Nanobody substitutions against a Ferrovibrio DUF2093 protein

The surface covered by this nanobody is a largely hydrophobic helix face, together with a neighboring strand and a loop that each carry an acidic side chain. It belongs to a DUF2093 domain-containing protein from Ferrovibrio sp., and the sequence shown may be one domain of that protein.

Target sequence: MDPHFSGRDNEARLHFRDGSYDIVVPGNYVICAVTGMRIPLDRLRYWDVPSQRAFVSAAVAVQALWGKSADSKASE

Starting nanobody: DVQLQASGGGSVQAGGSLRLSCVASQNISTFAFMGWYRQVPGSQRERVALIADDLILYAGSVEGRFTISRDNAKNSIYLQMNNLKPEDSAVYYCRAHKGRDYWGQGTQVTVSS

A model of the two together, with the target as the first chain:
Amino acid sequence: MDPHFSGRDNEARLHFRDGSYDIVVPGNYVICAVTGMRIPLDRLRYWDVPSQRAFVSAAVAVQALWGKSADSKASE
Amino acid sequence: DVQLQASGGGSVQAGGSLRLSCVASQNISTFAFMGWYRQVPGSQRERVALIADDLILYAGSVEGRFTISRDNAKNSIYLQMNNLKPEDSAVYYCRAHKGRDYWGQGTQVTVSS
């Protein structure tokens, strides 16, 4: 039994996948990687798999990812 | 897995208009965002426009001339490009984010002066 584990007030630990996630440690919320806000699991819609980051809103996800560099198609 | 297909590029004279389309293989209402980037050979892709449920953004260089829109029924986004300038010439790429980035094939836009 893990004493830091609580199903009511604990931060959940998730493993994000394309379009879904696995629950590694049960909990009520995750933390937005940009704002630090708590995101209830039933309202969690946005995340980035490569960085394993959750975002509280589409706007926040955009702020985190909009400037991300992309591979060049013309030269590579 | 998400597949994106961009189309609608072509050649126009400065001041002209083009409309780009990007069709996704999945329901785009589940995506965090979609958007358009452009690239001149030898340079990094640069941001053009992005659309999410509660946000639309434009690069400063295209704001007021380009309009991004979304049609969930057709699983598509569009880029209406008005008052085109030679510096808008590039390959335009569609981007979608659903957990990770997906990119379409480019469509060439060429604006002659």

All structures and binding outcomes here are predictions from a modeled interface, not measurements. Residues are numbered sequentially along each chain, without an antibody numbering scheme.

In the starting model, binder Phe33, Tyr37, Arg47, Leu50, Leu55 and Leu57 cover the target's helical patch of Val62, Leu65 and Trp66, while binder Ala32 rests against target Tyr46. In CDR3, His97 hydrogen-bonds to target Asp48 and the Trp47 backbone, Gly99 pairs its backbone with that of target Val49, and Arg100 forms a salt bridge with target Asp18. Each variant is made from and compared with the template, meaning the best design so far.

1. p.Phe33Arg + p.Leu55Met gives a large predicted loss. In the template, both binder residues touch target Val62, and Phe33 also reaches Leu65. The variant cannot be placed reliably, so its contacts are unknown. A charge on this nonpolar patch is a plausible cause, though the methionine may contribute.

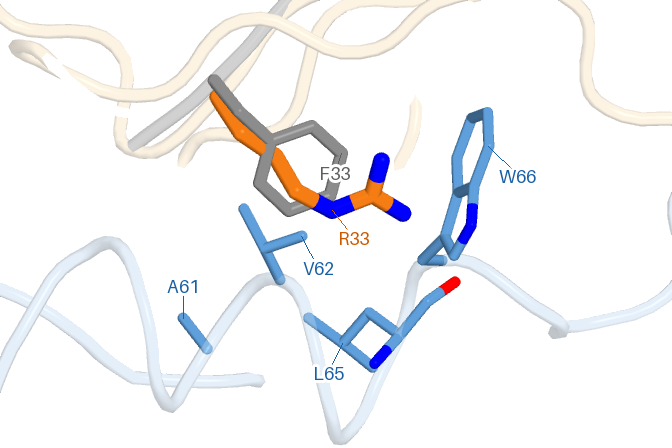
Binder p.Phe33Arg is overlaid on the template pose, with the old side chain gray, the new one orange and target Ala61, Val62, Leu65 and Trp66 blue. These views use one predicted model apiece and draw its polar contacts as dashes; only those that persist from model to model count as bonds in the text.

2. p.Phe33Gln + p.Gly99Arg scores below the template. A polar amide replaces the ring covering target Val62 and Leu65, and a long cation replaces the glycine bonded to target Val49. No dependable binding mode emerges, and either substitution could be responsible.

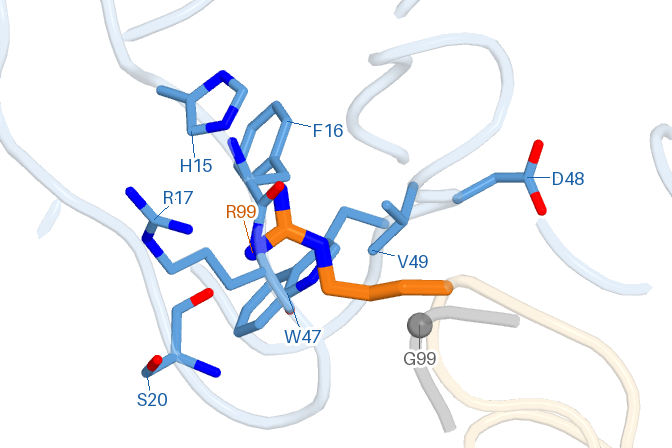
Binder p.Gly99Arg is overlaid on the template pose near target Arg17, Trp47, Asp48 and Val49.

3. p.Leu50Pro + p.Arg95Pro is predicted to be neutral. Pro50 keeps the leucine's contacts with target Val62 and Trp66, and Arg95 only grazes the target in this template, so there may be little to lose. Binder Phe33 gains target Ala61, while binder Leu57 leaves Trp66 and His97 loses its hydrogen bond to Asp48. Neither proline is carried forward.

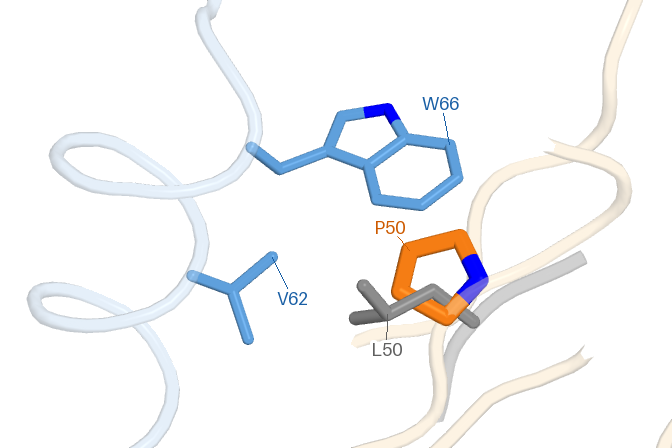
Binder p.Leu50Pro appears beside target Val62 and Trp66, with the template overlaid on the variant's pose.

4. p.His97Trp + p.Gly99Asn brings a predicted gain. The indole retains the histidine's contacts with target Asp48 and Leu65 and extends over Trp47, Phe55 and Ala61. It lacks the hydrogen bond to the Trp47 backbone, but Asn99 now bonds there and to the target Gly19 backbone while preserving the Val49 pairing. The two substitutions share the result, and both enter the template.

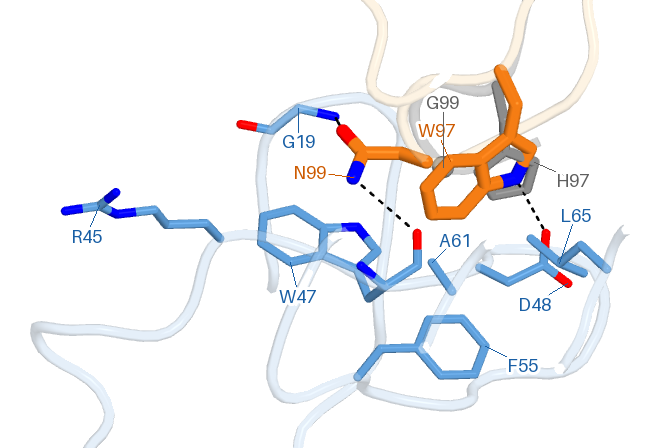
Binder p.His97Trp + p.Gly99Asn is shown among target Gly19, Trp47, Asp48, Phe55, Ala61 and Leu65.

5. With p.Leu57Pro + p.Asn99Tyr, the nanobody is expected to be a much stronger binder. Pro57 touches target Trp66 as the leucine does. Tyr99 gives up the asparagine's side-chain hydrogen bonds and lies against target Asp18, Gly19 and Trp47, still paired with Val49. Broad ring contact may be worth more than those bonds, although the proline's share is unknown. Both substitutions are carried forward.

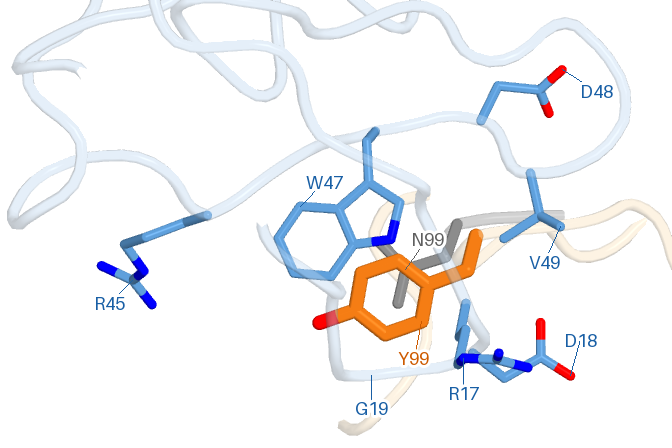
Binder p.Asn99Tyr is shown with target Asp18, Gly19, Trp47 and Val49.

6. p.Arg95Met is predicted to be strongly deleterious. In this template, Arg95 touches target Leu65 and hydrogen-bonds to its backbone, whereas methionine makes no lasting contact. Binder Tyr37 also leaves target Trp66, and binder Arg100 loses its salt bridge to Asp18. The Leu65 bond is absent from the starting design, which may explain the tolerance seen in variant 3.

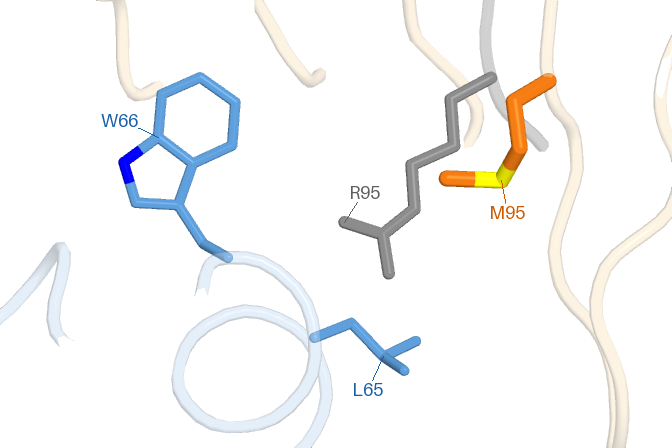
Binder p.Arg95Met appears beside target Leu65 and Trp66.

7. p.Tyr99Gly scores far below the template. The backbone bond to target Val49 survives, but the ring's contacts with Asp18, Gly19 and Trp47 disappear. This single substitution shows that the prediction depends on the tyrosine, probably through the surface it covers and perhaps because glycine loosens the loop.

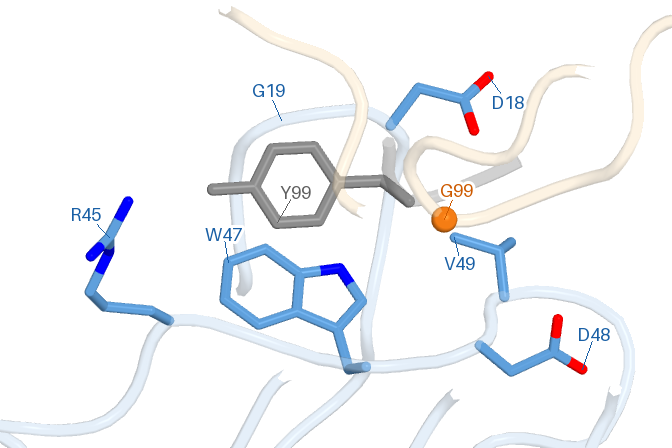
Binder p.Tyr99Gly is drawn with target Asp18, Gly19, Trp47 and Val49.

8. A large predicted loss follows from p.Phe33Lys. The ring that covers target Val62 and Leu65 is removed, and the model finds no convincing placement. Here the effect belongs to position 33 alone, supporting the inference that this nonpolar site accommodates a charged side chain poorly.

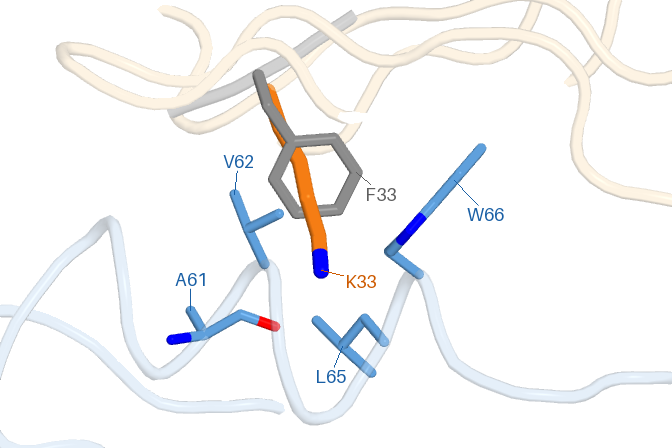
Binder p.Phe33Lys is overlaid on the template pose near target Val62, Leu65 and Trp66.

9. p.Trp97Asn is expected to make a much weaker binder. Tryptophan spans target Trp47, Asp48, Phe55, Ala61 and Leu65, but asparagine only brushes Asp48 and Leu65 and loses the Asp48 hydrogen bond. A new contact between binder Ala52 and target Ala58 does not compensate. The amide seems too small to bridge strand and helix.

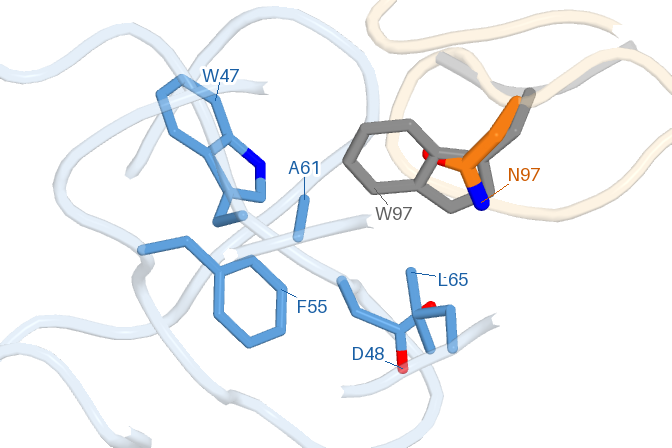
Binder p.Trp97Asn is shown among target Trp47, Asp48, Phe55, Ala61 and Leu65.

10. p.Trp97His scores about level with the template. Histidine covers less surface, but it sits against target Asp48 and Leu65 and hydrogen-bonds to the Trp47 backbone, while binder Phe33 picks up target Ala61. Either ring apparently serves here, which cautions against crediting variant 4 to tryptophan alone. The template keeps Trp97.

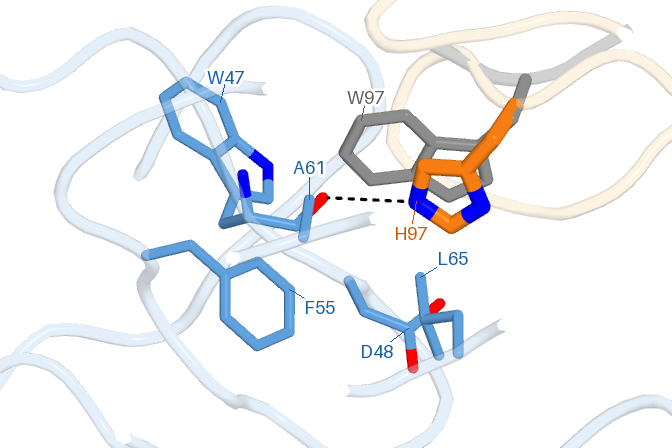
Binder p.Trp97His is shown among target Trp47, Asp48, Phe55, Ala61 and Leu65.

11. p.Leu50Ile + p.Arg100Tyr produces a large predicted loss. Ile50 still meets target Val62 and Trp66, and Tyr100 still meets Asp18, Val49 and Pro50, but the salt bridge is gone. Binder Pro57 leaves Trp66, while Tyr99 gains a bond to the backbone of target Arg45. The missing charge is a likely cause, though isoleucine's branching could also matter.

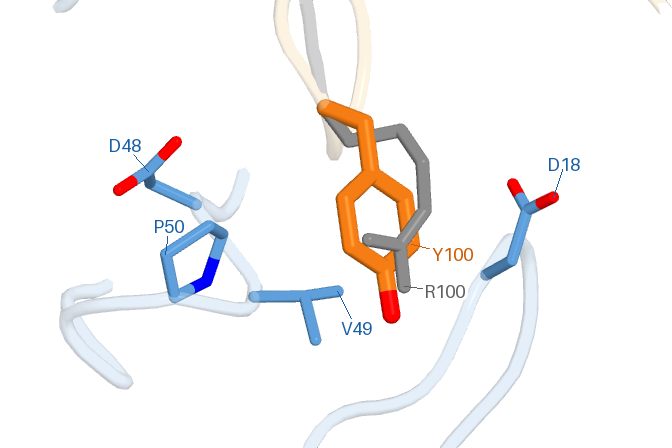
Binder p.Arg100Tyr appears with target Asp18, Asp48, Val49 and Pro50.

12. p.Phe33Thr + p.Tyr99Asp is predicted to be strongly deleterious. It removes one ring from target Val62 and Leu65 and another from Asp18, Gly19 and Trp47, leaving the binding mode uncertain. Variants 7 and 8 show that each position is sensitive alone. Asp99 might also be repelled by target Asp18 and Asp48.

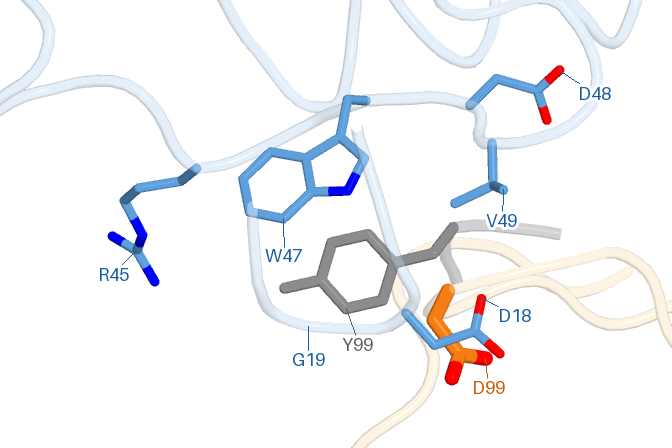
Binder p.Tyr99Asp is overlaid on the template pose near target Asp18, Gly19, Trp47 and Asp48.

13. p.Phe33Ser + p.Leu50Tyr scores far below the template. Binder Phe33 and Leu50 jointly cover target Val62, Leu65 and Trp66, and the variant has no trustworthy placement from which to read new contacts. A ring at position 50 apparently cannot stand in for the one removed at 33, and it may add crowding of its own.

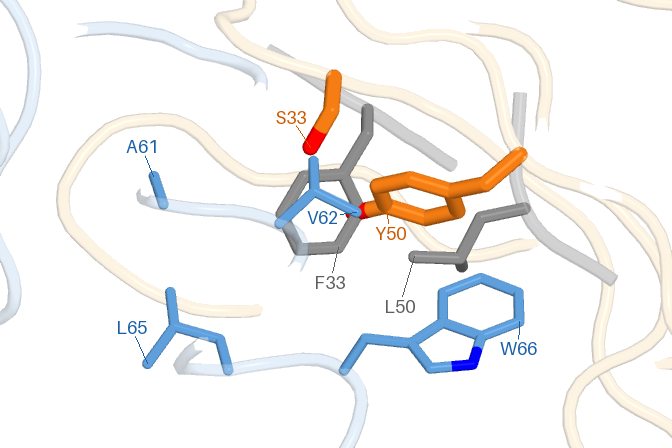
Binder p.Phe33Ser + p.Leu50Tyr is drawn with target Ala61, Val62, Leu65 and Trp66.

14. The variant p.Ala59Thr + p.Tyr99Ala is expected to be a weaker binder. Binder Ala59 only skims target Trp66, and threonine makes no persistent contact. Ala99 keeps the backbone bond to target Val49 but loses the ring's contacts, and binder Pro57 leaves Trp66. In light of variant 7, the missing tyrosine is the likelier cause.

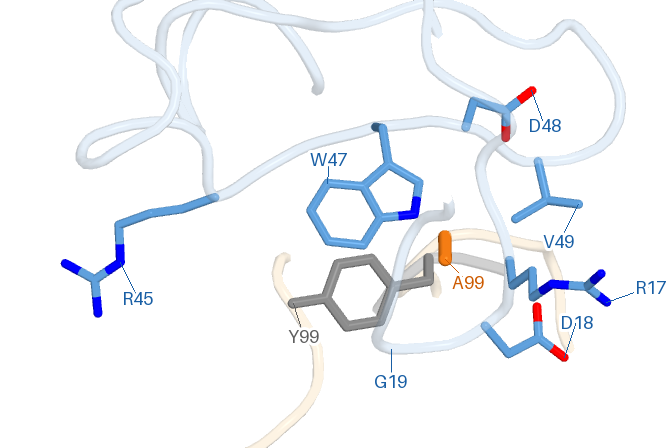
Binder p.Tyr99Ala is shown with target Asp18, Gly19, Trp47 and Val49.

15. p.Ala32Val is predicted to be beneficial. This CDR1 residue keeps its contact with target Tyr46 and now reaches Ala58 as well. The added methyl groups probably fill a small nonpolar gap between strand and helix, with no polar group that needs a partner. Val32 joins the template.

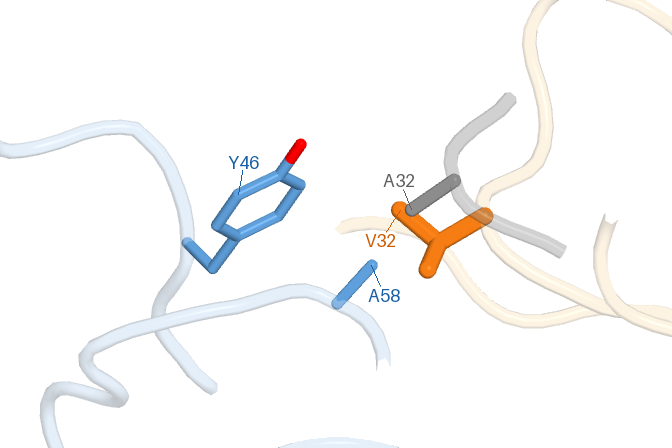
Binder p.Ala32Val appears beside target Tyr46 and Ala58.

16. p.Arg95Tyr gives a predicted loss. The hydrogen bond to the target Leu65 backbone disappears, and tyrosine finds no stable contact. Binder Phe33 gains target Ala61, binder Leu55 gains target Ala59, and binder Arg47 bonds to the Trp66 backbone, but these do not make up the difference. As in variant 6, Tyr37 leaves Trp66, suggesting that Arg95 helps seat this region in the later templates.

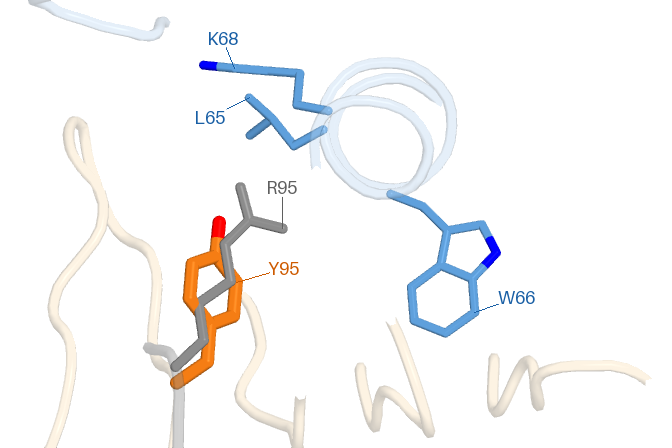
Binder p.Arg95Tyr is drawn with target Leu65, Trp66 and Lys68.

17. p.Phe33Leu + p.Leu50Lys is expected to yield a much weaker binder. The nanobody shifts, and Leu33 touches target Val62 and Trp66 but not Leu65. Lys50 keeps the leucine's partners while bringing a charge to them. Binder Leu55 and Pro57 lose their helix contacts, although binder Arg47 gains a bond to the Trp66 backbone. Either the lost ring or the new charge could unsettle the patch.

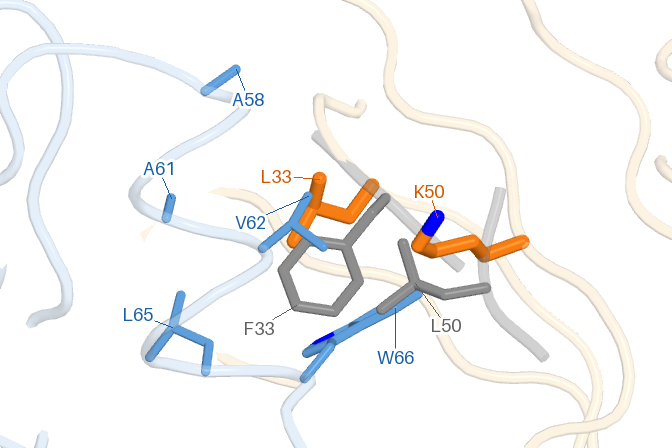
Binder p.Phe33Leu + p.Leu50Lys is shown with target Val62, Leu65 and Trp66.

18. p.Tyr99Leu + p.Arg100Trp carries a large predicted loss. In the template, both binder residues engage target Asp18, one with its ring and the other with its charge. The variant's placement is too uncertain to interpret, but hydrophobic bulk alone seems a poor replacement for this pair.

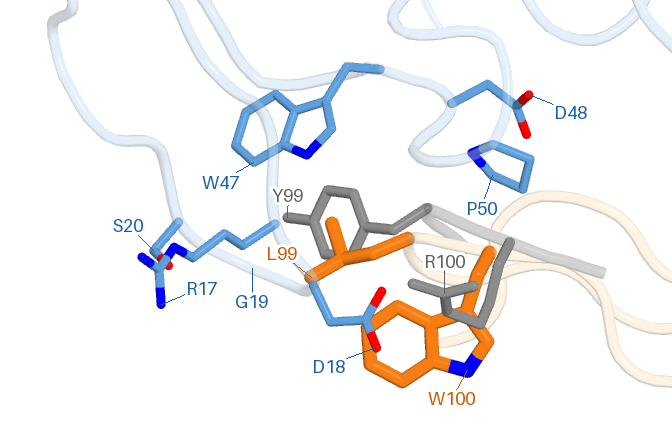
Binder p.Tyr99Leu + p.Arg100Trp is overlaid on the template pose near target Asp18, Gly19, Trp47 and Pro50.

19. p.Ala52Tyr + p.Arg100Asn scores below the template. Where Ala52 hardly reaches target Val62, Tyr52 covers target Ala58, Ala59 and Val62 and bonds to the Ala59 backbone. Asn100, however, keeps only target Val49 and loses the salt bridge. The nanobody shifts, and its Arg47 and Tyr99 bond to the target backbone, but Val32 leaves Ala58 and binder Asp101 approaches the like-charged target Asp48. Poorer electrostatics may outweigh the added contacts.

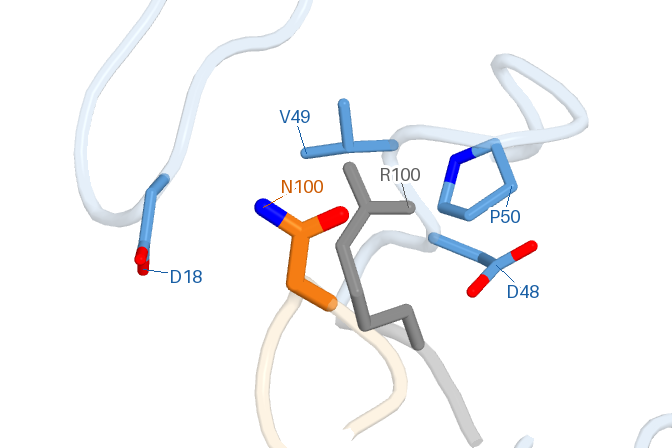
Binder p.Arg100Asn appears with target Asp18, Asp48, Val49 and Pro50.

The best design overall is variant 15, which differs from the start by p.Ala32Val + p.Leu57Pro + p.His97Trp + p.Gly99Tyr. It is expected to be a much stronger binder than the starting nanobody, and its interface is modeled with confidence.

Final nanobody: DVQLQASGGGSVQAGGSLRLSCVASQNISTFVFMGWYRQVPGSQRERVALIADDLIPYAGSVEGRFTISRDNAKNSIYLQMNNLKPEDSAVYYCRAWKYRDYWGQGTQVTVSS

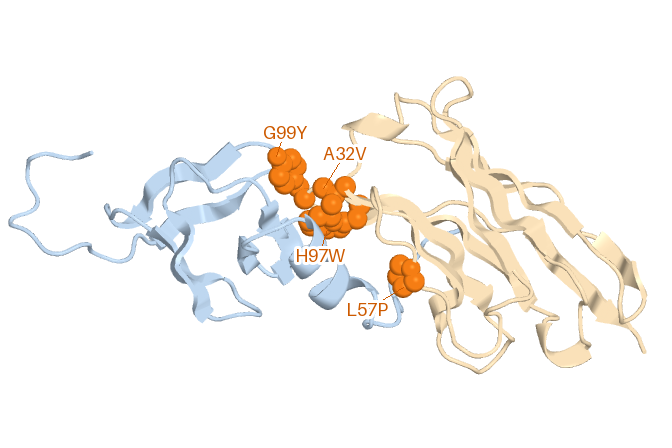
The whole final complex shows the target in pale blue and the binder in pale orange, with the side chains that differ from the start as orange spheres.

On the target helix, the predictions favor nonpolar cover for Val62, Leu65 and Trp66. Binder Phe33 is central, and every variant that replaces it scores lower, though only lysine is tested alone. Tyr37, Arg47, Leu50, Leu55 and Pro57 complete the binder's cover, and proline at 50 is tolerated in one paired variant. At position 32, valine is preferred to alanine for reaching both target Tyr46 and Ala58.

Along the strand and acidic loop, the predictions favor a CDR3 with a hydrogen-bonding ring at 97, either tryptophan or histidine, and a tyrosine at 99 that lies over target Asp18, Gly19 and Trp47 while its backbone pairs with Val49. They also favor Arg95 where it bonds to the target Leu65 backbone, and Arg100 opposite target Asp18, although the evidence for Arg100 comes only from paired substitutions. They disfavor charged or polar replacements for Phe33, small side chains at 97 or 99, and giving up either arginine's polar interaction for extra contact elsewhere.